Mutating a helical minibinder against FlgN

The target was the bacterial flagellar protein FlgN: MMSTENTDQRSLHVKFFETLEQEVILSQDMLAILNEEQKALVSMDMQALLRLSAIKENRLSRIQSLDALLANLAREISPEASGNTARLAALIPLLNQEDGNKLAQYRKKLTKLREDILKHNLINKHFAADVRTYLDDAISLISNGIAERPMYGHTGLSRKPSLNQPSFISREV

The starting binder had this sequence: MSKIEKLLKEARKAVRKMPVIDDEEKEEVIEKLKELAEEAEKQGNEELVKLLNFAIAILKVMNSRGLKKIKKYWNELFGDD

The two are predicted to dock like this:
Amino acid sequence: MMSTENTDQRSLHVKFFETLEQEVILSQDMLAILNEEQKALVSMDMQALLRLSAIKENRLSRIQSLDALLANLAREISPEASGNTARLAALIPLLNQEDGNKLAQYRKKLTKLREDILKHNLINKHFAADVRTYLDDAISLISNGIAERPMYGHTGLSRKPSLNQPSFISREV
Amino acid sequence: MSKIEKLLKEARKAVRKMPVIDDEEKEEVIEKLKELAEEAEKQGNEELVKLLNFAIAILKVMNSRGLKKIKKYWNELFGDD
Repeated sequence: MMSTENTDQRSLHVKFFETLEQEVILSQDMLAILNEEQKALVSMDMQALLRLSAIKENRLSRIQSLDALLANLAREISPEASGNTARLAALIPLLNQEDGNKLAQYRKKLTKLREDILKHNLINKHFAADVRTYLDDAISLISNGIAERPMYGHTGLSRKPSLNQPSFISREV
Repeated sequence: MSKIEKLLKEARKAVRKMPVIDDEEKEEVIEKLKELAEEAEKQGNEELVKLLNFAIAILKVMNSRGLKKIKKYWNELFGDD
């Protein structure tokens, strides 16, 4: 039991839990971004969608970097279980009780955040599919009207489709 | 057939198939839409430029590349698989 190098081990544990906290912060920010993305889809705000897409990509890239760091730190914390030690559930019983409970709480919180991110992203992809149908129609009208038909807001592409068509898709996909 | 009409036809076909095309194909369509938007801008067709940029934004919303990368690590860190 080589607890004399506790400075390195303590530093490793501090960084591990700091990384978990940063993942929580970025995941919560990602959820906020997805909510703004949905608002932009509903209002057909192209400039907001482009800005949010760039921010979303940035946050996802940063989460990926933290995941990679977390996996490396998990391996360093328990090198004797080198096979699949990146799995957080497997690390919980290997830590002292206080750190194990803390890790279990982070794991539970991040699992919920992951599920919420995937759920909201799927909802936004469904909204995007509805907007896609509108774009297909608008492009068709422009193609047909390049030579002859004027384009009006009369095409039913108003920005205010309040209680309009149900958003449920009866289309194939 | 003009360049714009050809690219509009290709963009429309890809827009209709967005749920089934992979992320690499989406990137190719985005690049084509950018070229079309530049051509529309040269012709002074501001309405078409706006619609093409909107299509680009929609394709980016539907792109799964970033989430696929995160899902790999999440399965390793949190997964039961």

All structures here were modeled, and every effect on binding is a prediction, not a measurement.

The first variant, Arg12Tyr + Leu48Tyr + Glu76Asp, was predicted to bind more weakly than the start. In the binder's first helix, Arg12 had formed a salt bridge with target Asp136 and a hydrogen bond with Ser140. Tyrosine lay against target Ile139 and Ser140 but made neither bond, and binder Arg16 also lost its bridge to Asp136. Binder Tyr48 gained firmer contact with target Ile142, while Asp76 only grazed a target loop. The lost polar contacts may have mattered, but no single mutation could be blamed. The start remained the working design.

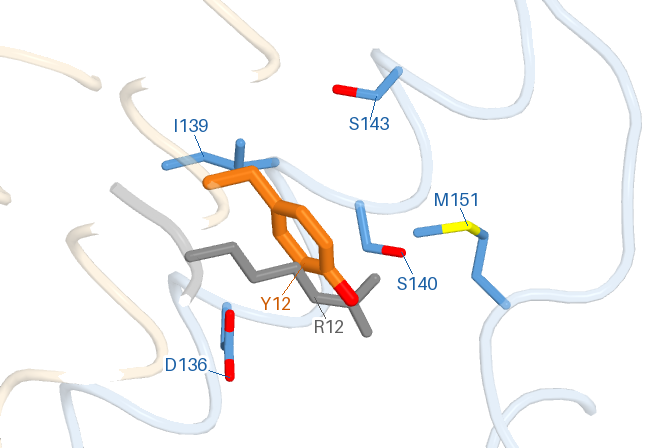
Arg12Tyr, with the old side chain in gray, the new one in orange, and target residues including Asp136, Ile139 and Ser140 in blue. These views use one predicted model apiece and draw its polar contacts as dashes; the text follows the consensus of the predictions, so the two can differ.

Leu77Phe, in the fourth helix, left predicted affinity about the same. Leucine had nestled among target Asp67, Leu70, Ala71, Ala86 and Leu88. The bulkier ring rested only on Ala71, but the backbone hydrogen bond to target Leu88 survived, suggesting that close side-chain fit mattered little here. The mutation was not kept.

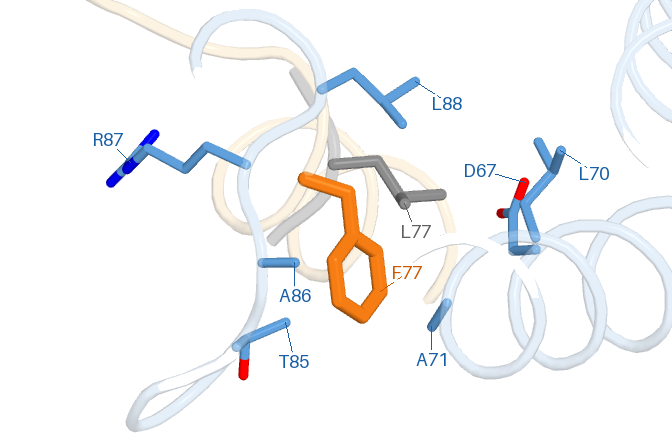
Leu77Phe beside target Asp67, Leu70, Ala71, Ala86 and Leu88.

With Ala57Lys + Ile58Met + Leu77Met, predicted affinity decreased sharply, and the variant was dropped. In the third helix, Ala57 had faced target Leu49 and Leu50, and Ile58 had met target Ala128, Val131 and Leu135. The variant could not be placed reliably on the target, so its new contacts were unknown. A long, charged lysine plausibly suited alanine's hydrophobic site poorly, although either methionine could have contributed.

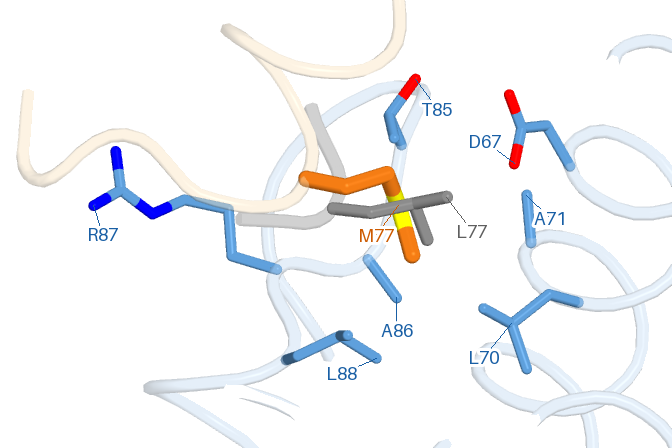
Leu77Met with target Asp67, Leu70, Ala71, Ala86 and Leu88.

Ile70Lys was expected to reduce affinity. From the fourth helix, isoleucine had pressed against target Leu60, Ile63 and Gln64. Lysine kept the Gln64 contact and reached target Asp67 to form a salt bridge, but left both hydrophobic partners behind. Charged groups must shed water to pair, and this pair apparently did not repay the lost nonpolar contact. Ile70 stayed.

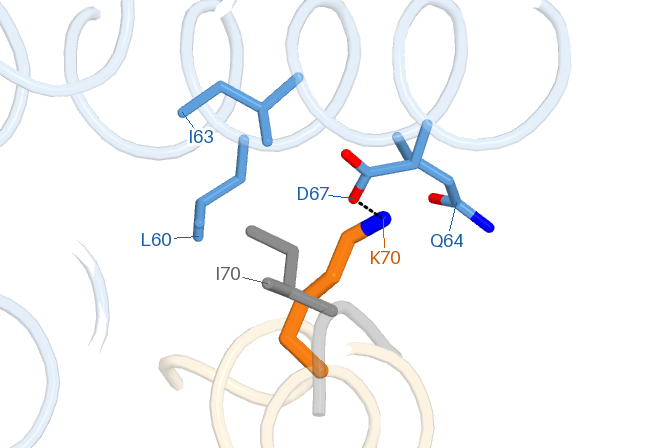
Ile70Lys among target Leu60, Ile63, Gln64 and Asp67.

The charge reversal Arg12Glu was predicted to bind about as tightly as the working design. It replaced the salt bridge to target Asp136 with a close approach of negative charges, yet glutamate still hydrogen-bonded to target Ser140 and also leaned on Ile139. The bridge from position 12 therefore seemed dispensable, perhaps because binder Arg16 still paired with Asp136. Arginine was retained.

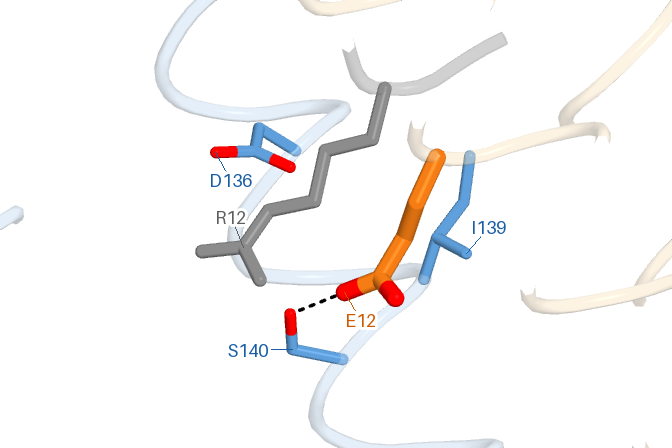
Arg12Glu next to target Asp136, Ile139 and Ser140.

Predicted affinity increased with Asn53Tyr, in the third helix. Both asparagine and tyrosine lay against Met46 in a target loop, so the gain involved no new partner, and binder Leu67 even lost contact with target Leu60. A likely explanation was that a broad aromatic face complements methionine better than a small polar amide does. This variant became the working design.

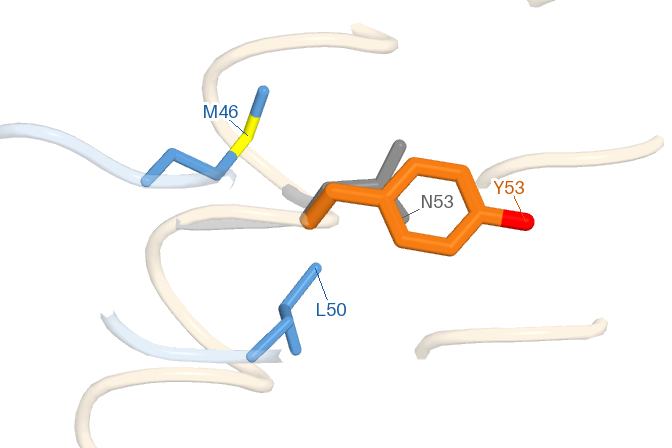
Asn53Tyr alongside target Met46 and Leu50.

Leu8Ile + Arg12Lys + Met18Arg, all in the first helix, was predicted to bind much more weakly. Ile8 kept target Ser143 but lost Ile142, and Lys12 made no bridge to target Asp136. Where Met18 had rested on target Arg132, the new arginine hardly reached it, possibly because like charges repel. Binder Pro19 also parted from Arg132, and binder Ser64 lost its hydrogen bond to target Lys125. The mutations' effects could not be separated, and all were discarded.

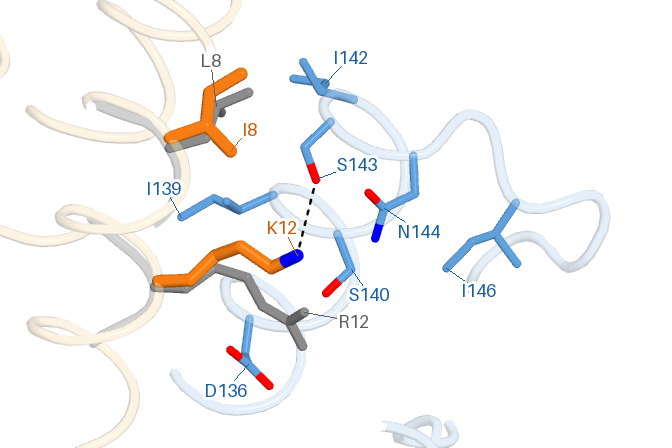
Arg12Lys and Leu8Ile facing target Asp136, Ile139, Ser140, Ile142 and Ser143.

For Ile58Thr, predicted affinity was lower. Isoleucine had covered a hydrophobic patch formed by target Ala128, Val131 and Leu135. Threonine branches in the same way but is shorter and polar, and it no longer reached Leu135. Binder Leu51 picked up that contact, while binder Tyr53 lost target Met46. The patch appeared to favor the larger, wholly nonpolar isoleucine, which was kept.

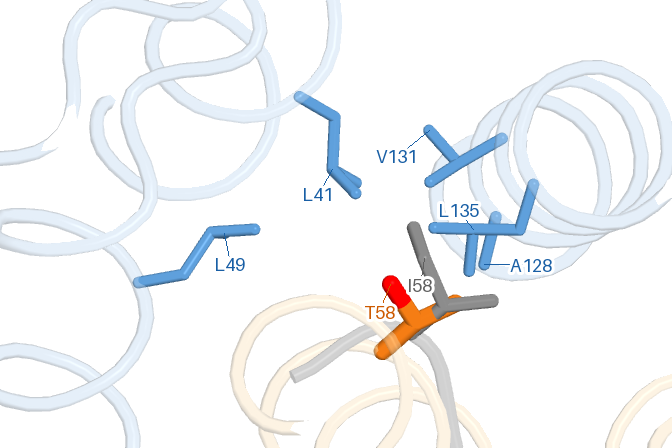
Ile58Thr with target Ala128, Val131 and Leu135.

The combination Arg12Lys + Leu77Asp + Phe78Tyr was expected to reduce affinity and was not adopted. Lys12 touched target Asp136 without forming a salt bridge. Asp77 held the backbone hydrogen bond to target Leu88 but gave up all of leucine's packing. Tyr78 stayed against target Leu88 and Leu110 and added a hydrogen bond to Glu23. Placing aspartate near target Asp67 may have been unfavorable, though this variant did not isolate that effect.

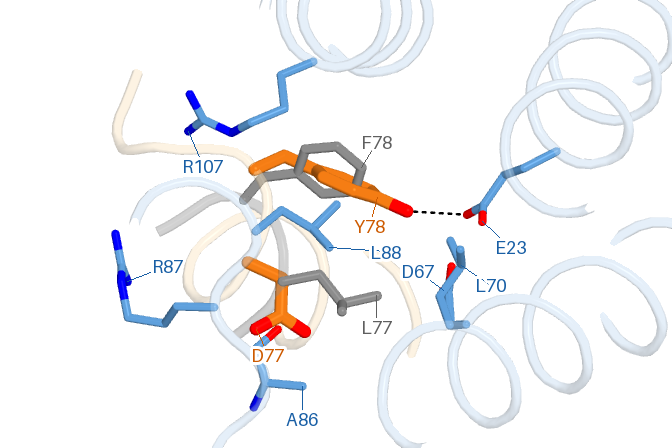
Phe78Tyr and Leu77Asp near target Glu23, Asp67, Leu88 and Arg107.

A binder carrying Met62Glu, in the third helix, was predicted to bind more weakly. Glutamate preserved methionine's contact with target Ala128 and added a salt bridge to target Arg132, so the contacts alone did not explain the result. One possibility was that partly burying a carboxylate cost more than the bridge returned. The working design kept Met62.

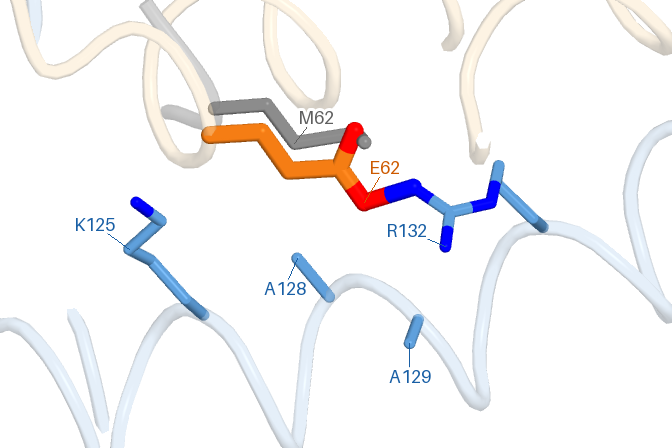
Met62Glu beside target Lys125, Ala128, Ala129 and Arg132.

Val61Asn brought a large decrease in predicted affinity. This third-helix valine had sat between target helices, touching Glu37 and Leu41 on one and Asn124 and Ala128 on the other. Asparagine kept Glu37 but otherwise shifted to target Leu49 and Ser53, with hydrogen bonds to the Leu49 backbone and, through its own backbone, to target Lys56. The bond between binder Ser64 and target Lys125 also disappeared. The new polar contacts seemed a poor substitute for a compact hydrophobic plug, and valine stayed.

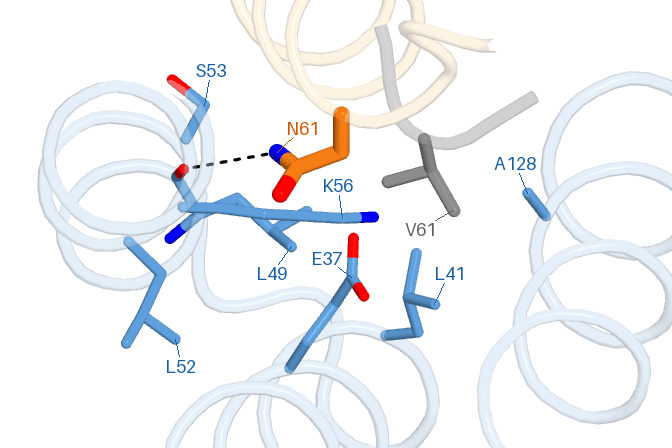
Val61Asn among target Glu37, Leu41, Leu49, Ser53, Lys56 and Ala128.

Phe54Met, also in the third helix, was predicted to bind more tightly. Methionine met the same hydrophobic target residues as the ring had: Met44, Met46, Leu49, Val131 and Leu135. Elsewhere, binder Leu51, Ile58 and Leu67 gained contact with target Leu135, Arg132 and Leu60, respectively, although binder Trp74 lost target Ile117. The flexible side chain may have let its neighbors settle more comfortably. Met54 joined Tyr53 in the working design.

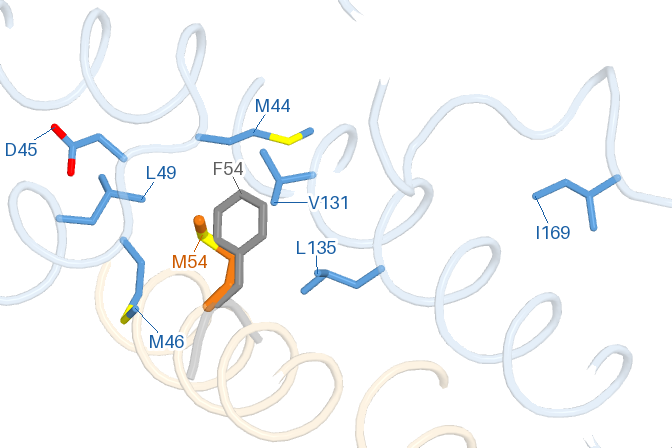
Phe54Met with target Met44, Met46, Leu49, Val131 and Leu135.

Asn45Met + Ser64Asp + Phe78Arg was expected to enhance affinity. In a binder loop, Asn45 had lacked a steady partner, and methionine only brushed target Ile142 and Ile146. In the fourth helix, Asp64 turned serine's hydrogen bond with target Lys125 into a salt bridge. Arg78 gave up phenylalanine's packing against target Leu88, Arg107 and Leu110, instead lying on Thr111 and forming a backbone hydrogen bond with Ala89. It kept a backbone bond to Arg107 despite their like charges.

Binder Trp74 meanwhile took up contact with target Leu88 and Leu110 and hydrogen-bonded to Thr111, perhaps filling room that phenylalanine had vacated. Either this rearrangement or the new bridge could have helped, so the credit belonged to the set, and all three mutations were carried forward.

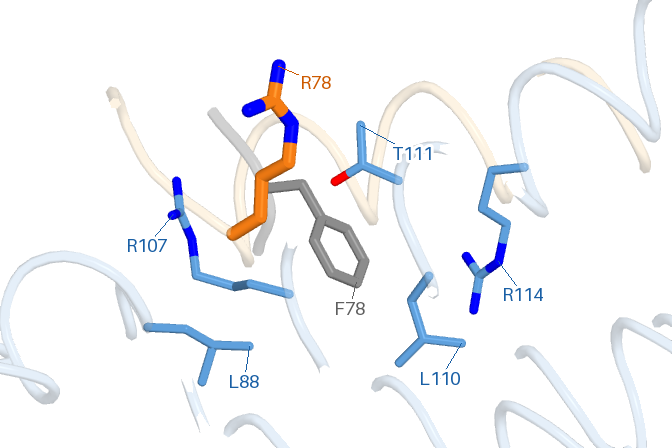
Phe78Arg near target Leu88, Arg107, Leu110, Thr111 and Arg114.

Gly66Leu made little difference to predicted affinity. Glycine in the fourth helix had scarcely reached target Leu60 and Gln64, whereas leucine rested against Leu60. Binder Leu67 gained target Leu118, but binder Trp74 lost its hydrogen bond to target Thr111. The gains and the loss may have offset each other, and glycine remained.

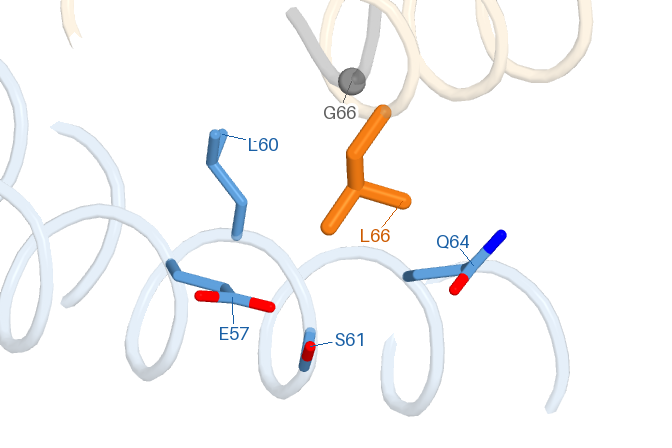
Gly66Leu facing target Glu57, Leu60, Ser61 and Gln64.

With Leu8Ile alone, predicted affinity was essentially unchanged. Both isomers lay against target Ile142 and Ser143. This suggested that the earlier loss with Leu8Ile + Arg12Lys + Met18Arg owed more to the other mutations or to their combination, although the working design had changed since then. Leucine was retained.

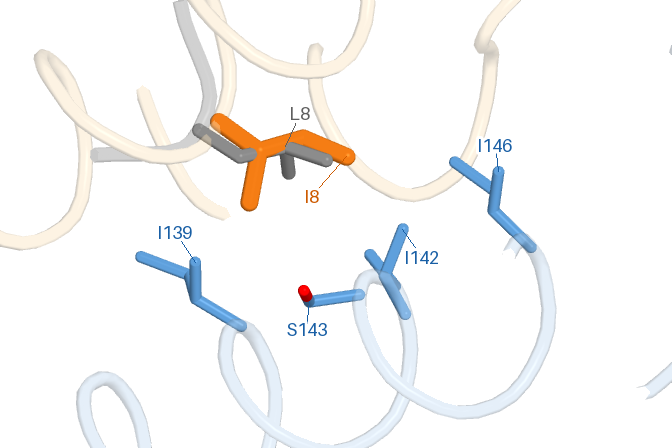
Leu8Ile alongside target Ile139, Ile142, Ser143 and Ile146.

Leu77Lys was expected neither to enhance nor to reduce affinity appreciably. Lysine abandoned leucine's packing, including that against target Leu70 and Ala71, but preserved the backbone hydrogen bond to target Leu88. Binder Tyr73 gained a hydrogen bond to the backbone of target Asp67, while binder Ile70 lost target Gln64. Even a positive charge thus seemed tolerable here, but the mutation was not adopted.

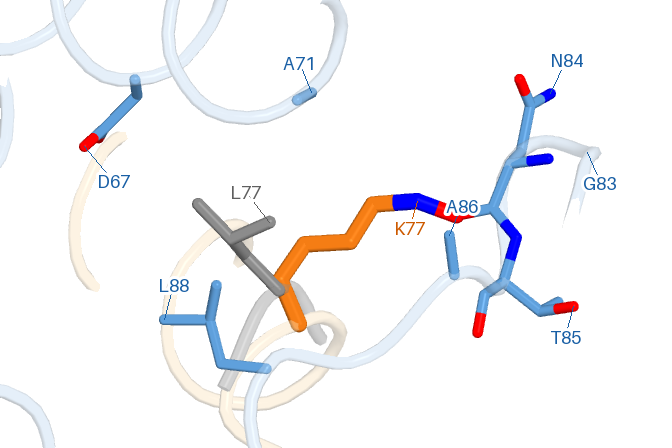
Leu77Lys beside target Asp67, Ala71, Ala86 and Leu88.

The Leu77Ile variant was predicted to bind about as tightly as the working design, which stayed as it was. Isoleucine also lost leucine's packing while holding the backbone bond to target Leu88, and binder Arg78 came to rest against target Arg107. With aromatic, branched and positively charged replacements all tolerated, position 77 probably contributed mainly through its backbone.

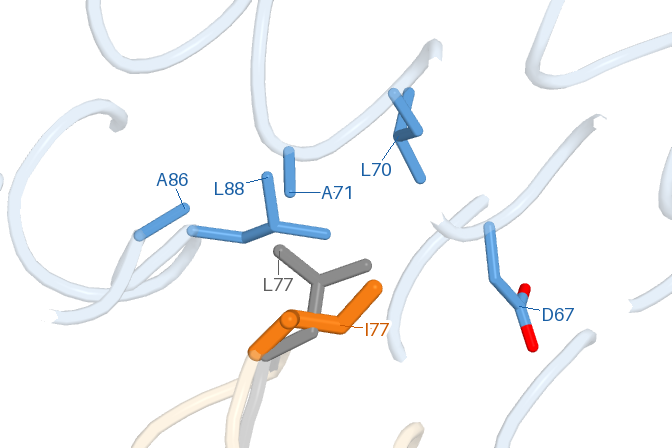
Leu77Ile with target Asp67, Leu70, Ala71, Ala86 and Leu88.

The best design overall carried Asn45Met + Asn53Tyr + Phe54Met + Ser64Asp + Phe78Arg. It was predicted to bind much more tightly than the start, and its interface was modeled with confidence.

Its sequence was: MSKIEKLLKEARKAVRKMPVIDDEEKEEVIEKLKELAEEAEKQGMEELVKLLYMAIAILKVMNDRGLKKIKKYWNELRGDD

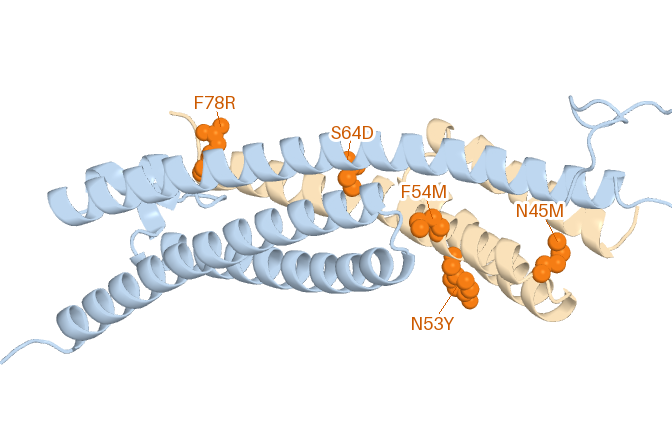
The whole final complex, with the target in pale blue, the binder in pale orange and side chains that differ from the start as orange spheres.

Taken together, the predictions favored a binder that kept FlgN's hydrophobic surfaces covered from its third and fourth helices. That meant a compact valine at 61 between target Leu41 and Ala128, isoleucine at 58 against target Val131 and Leu135, methionine at 62 on target Ala128, and isoleucine at 70 against target Leu60 and Ile63. Around target Met46, they preferred aromatic tyrosine at 53 and flexible methionine at 54. They also favored binder Met45, Asp64 and Arg78 as a group, with Asp64 paired to target Lys125 and binder Trp74 lying against target Leu88 and Leu110.

Binder positions 8, 12, 66 and 77 tolerated the single mutations tried, without a predicted gain. The changes to avoid were polar or charged side chains at 58, 62, 70 and especially 61, where predicted affinity fell even when the replacement made a new salt bridge or hydrogen bond.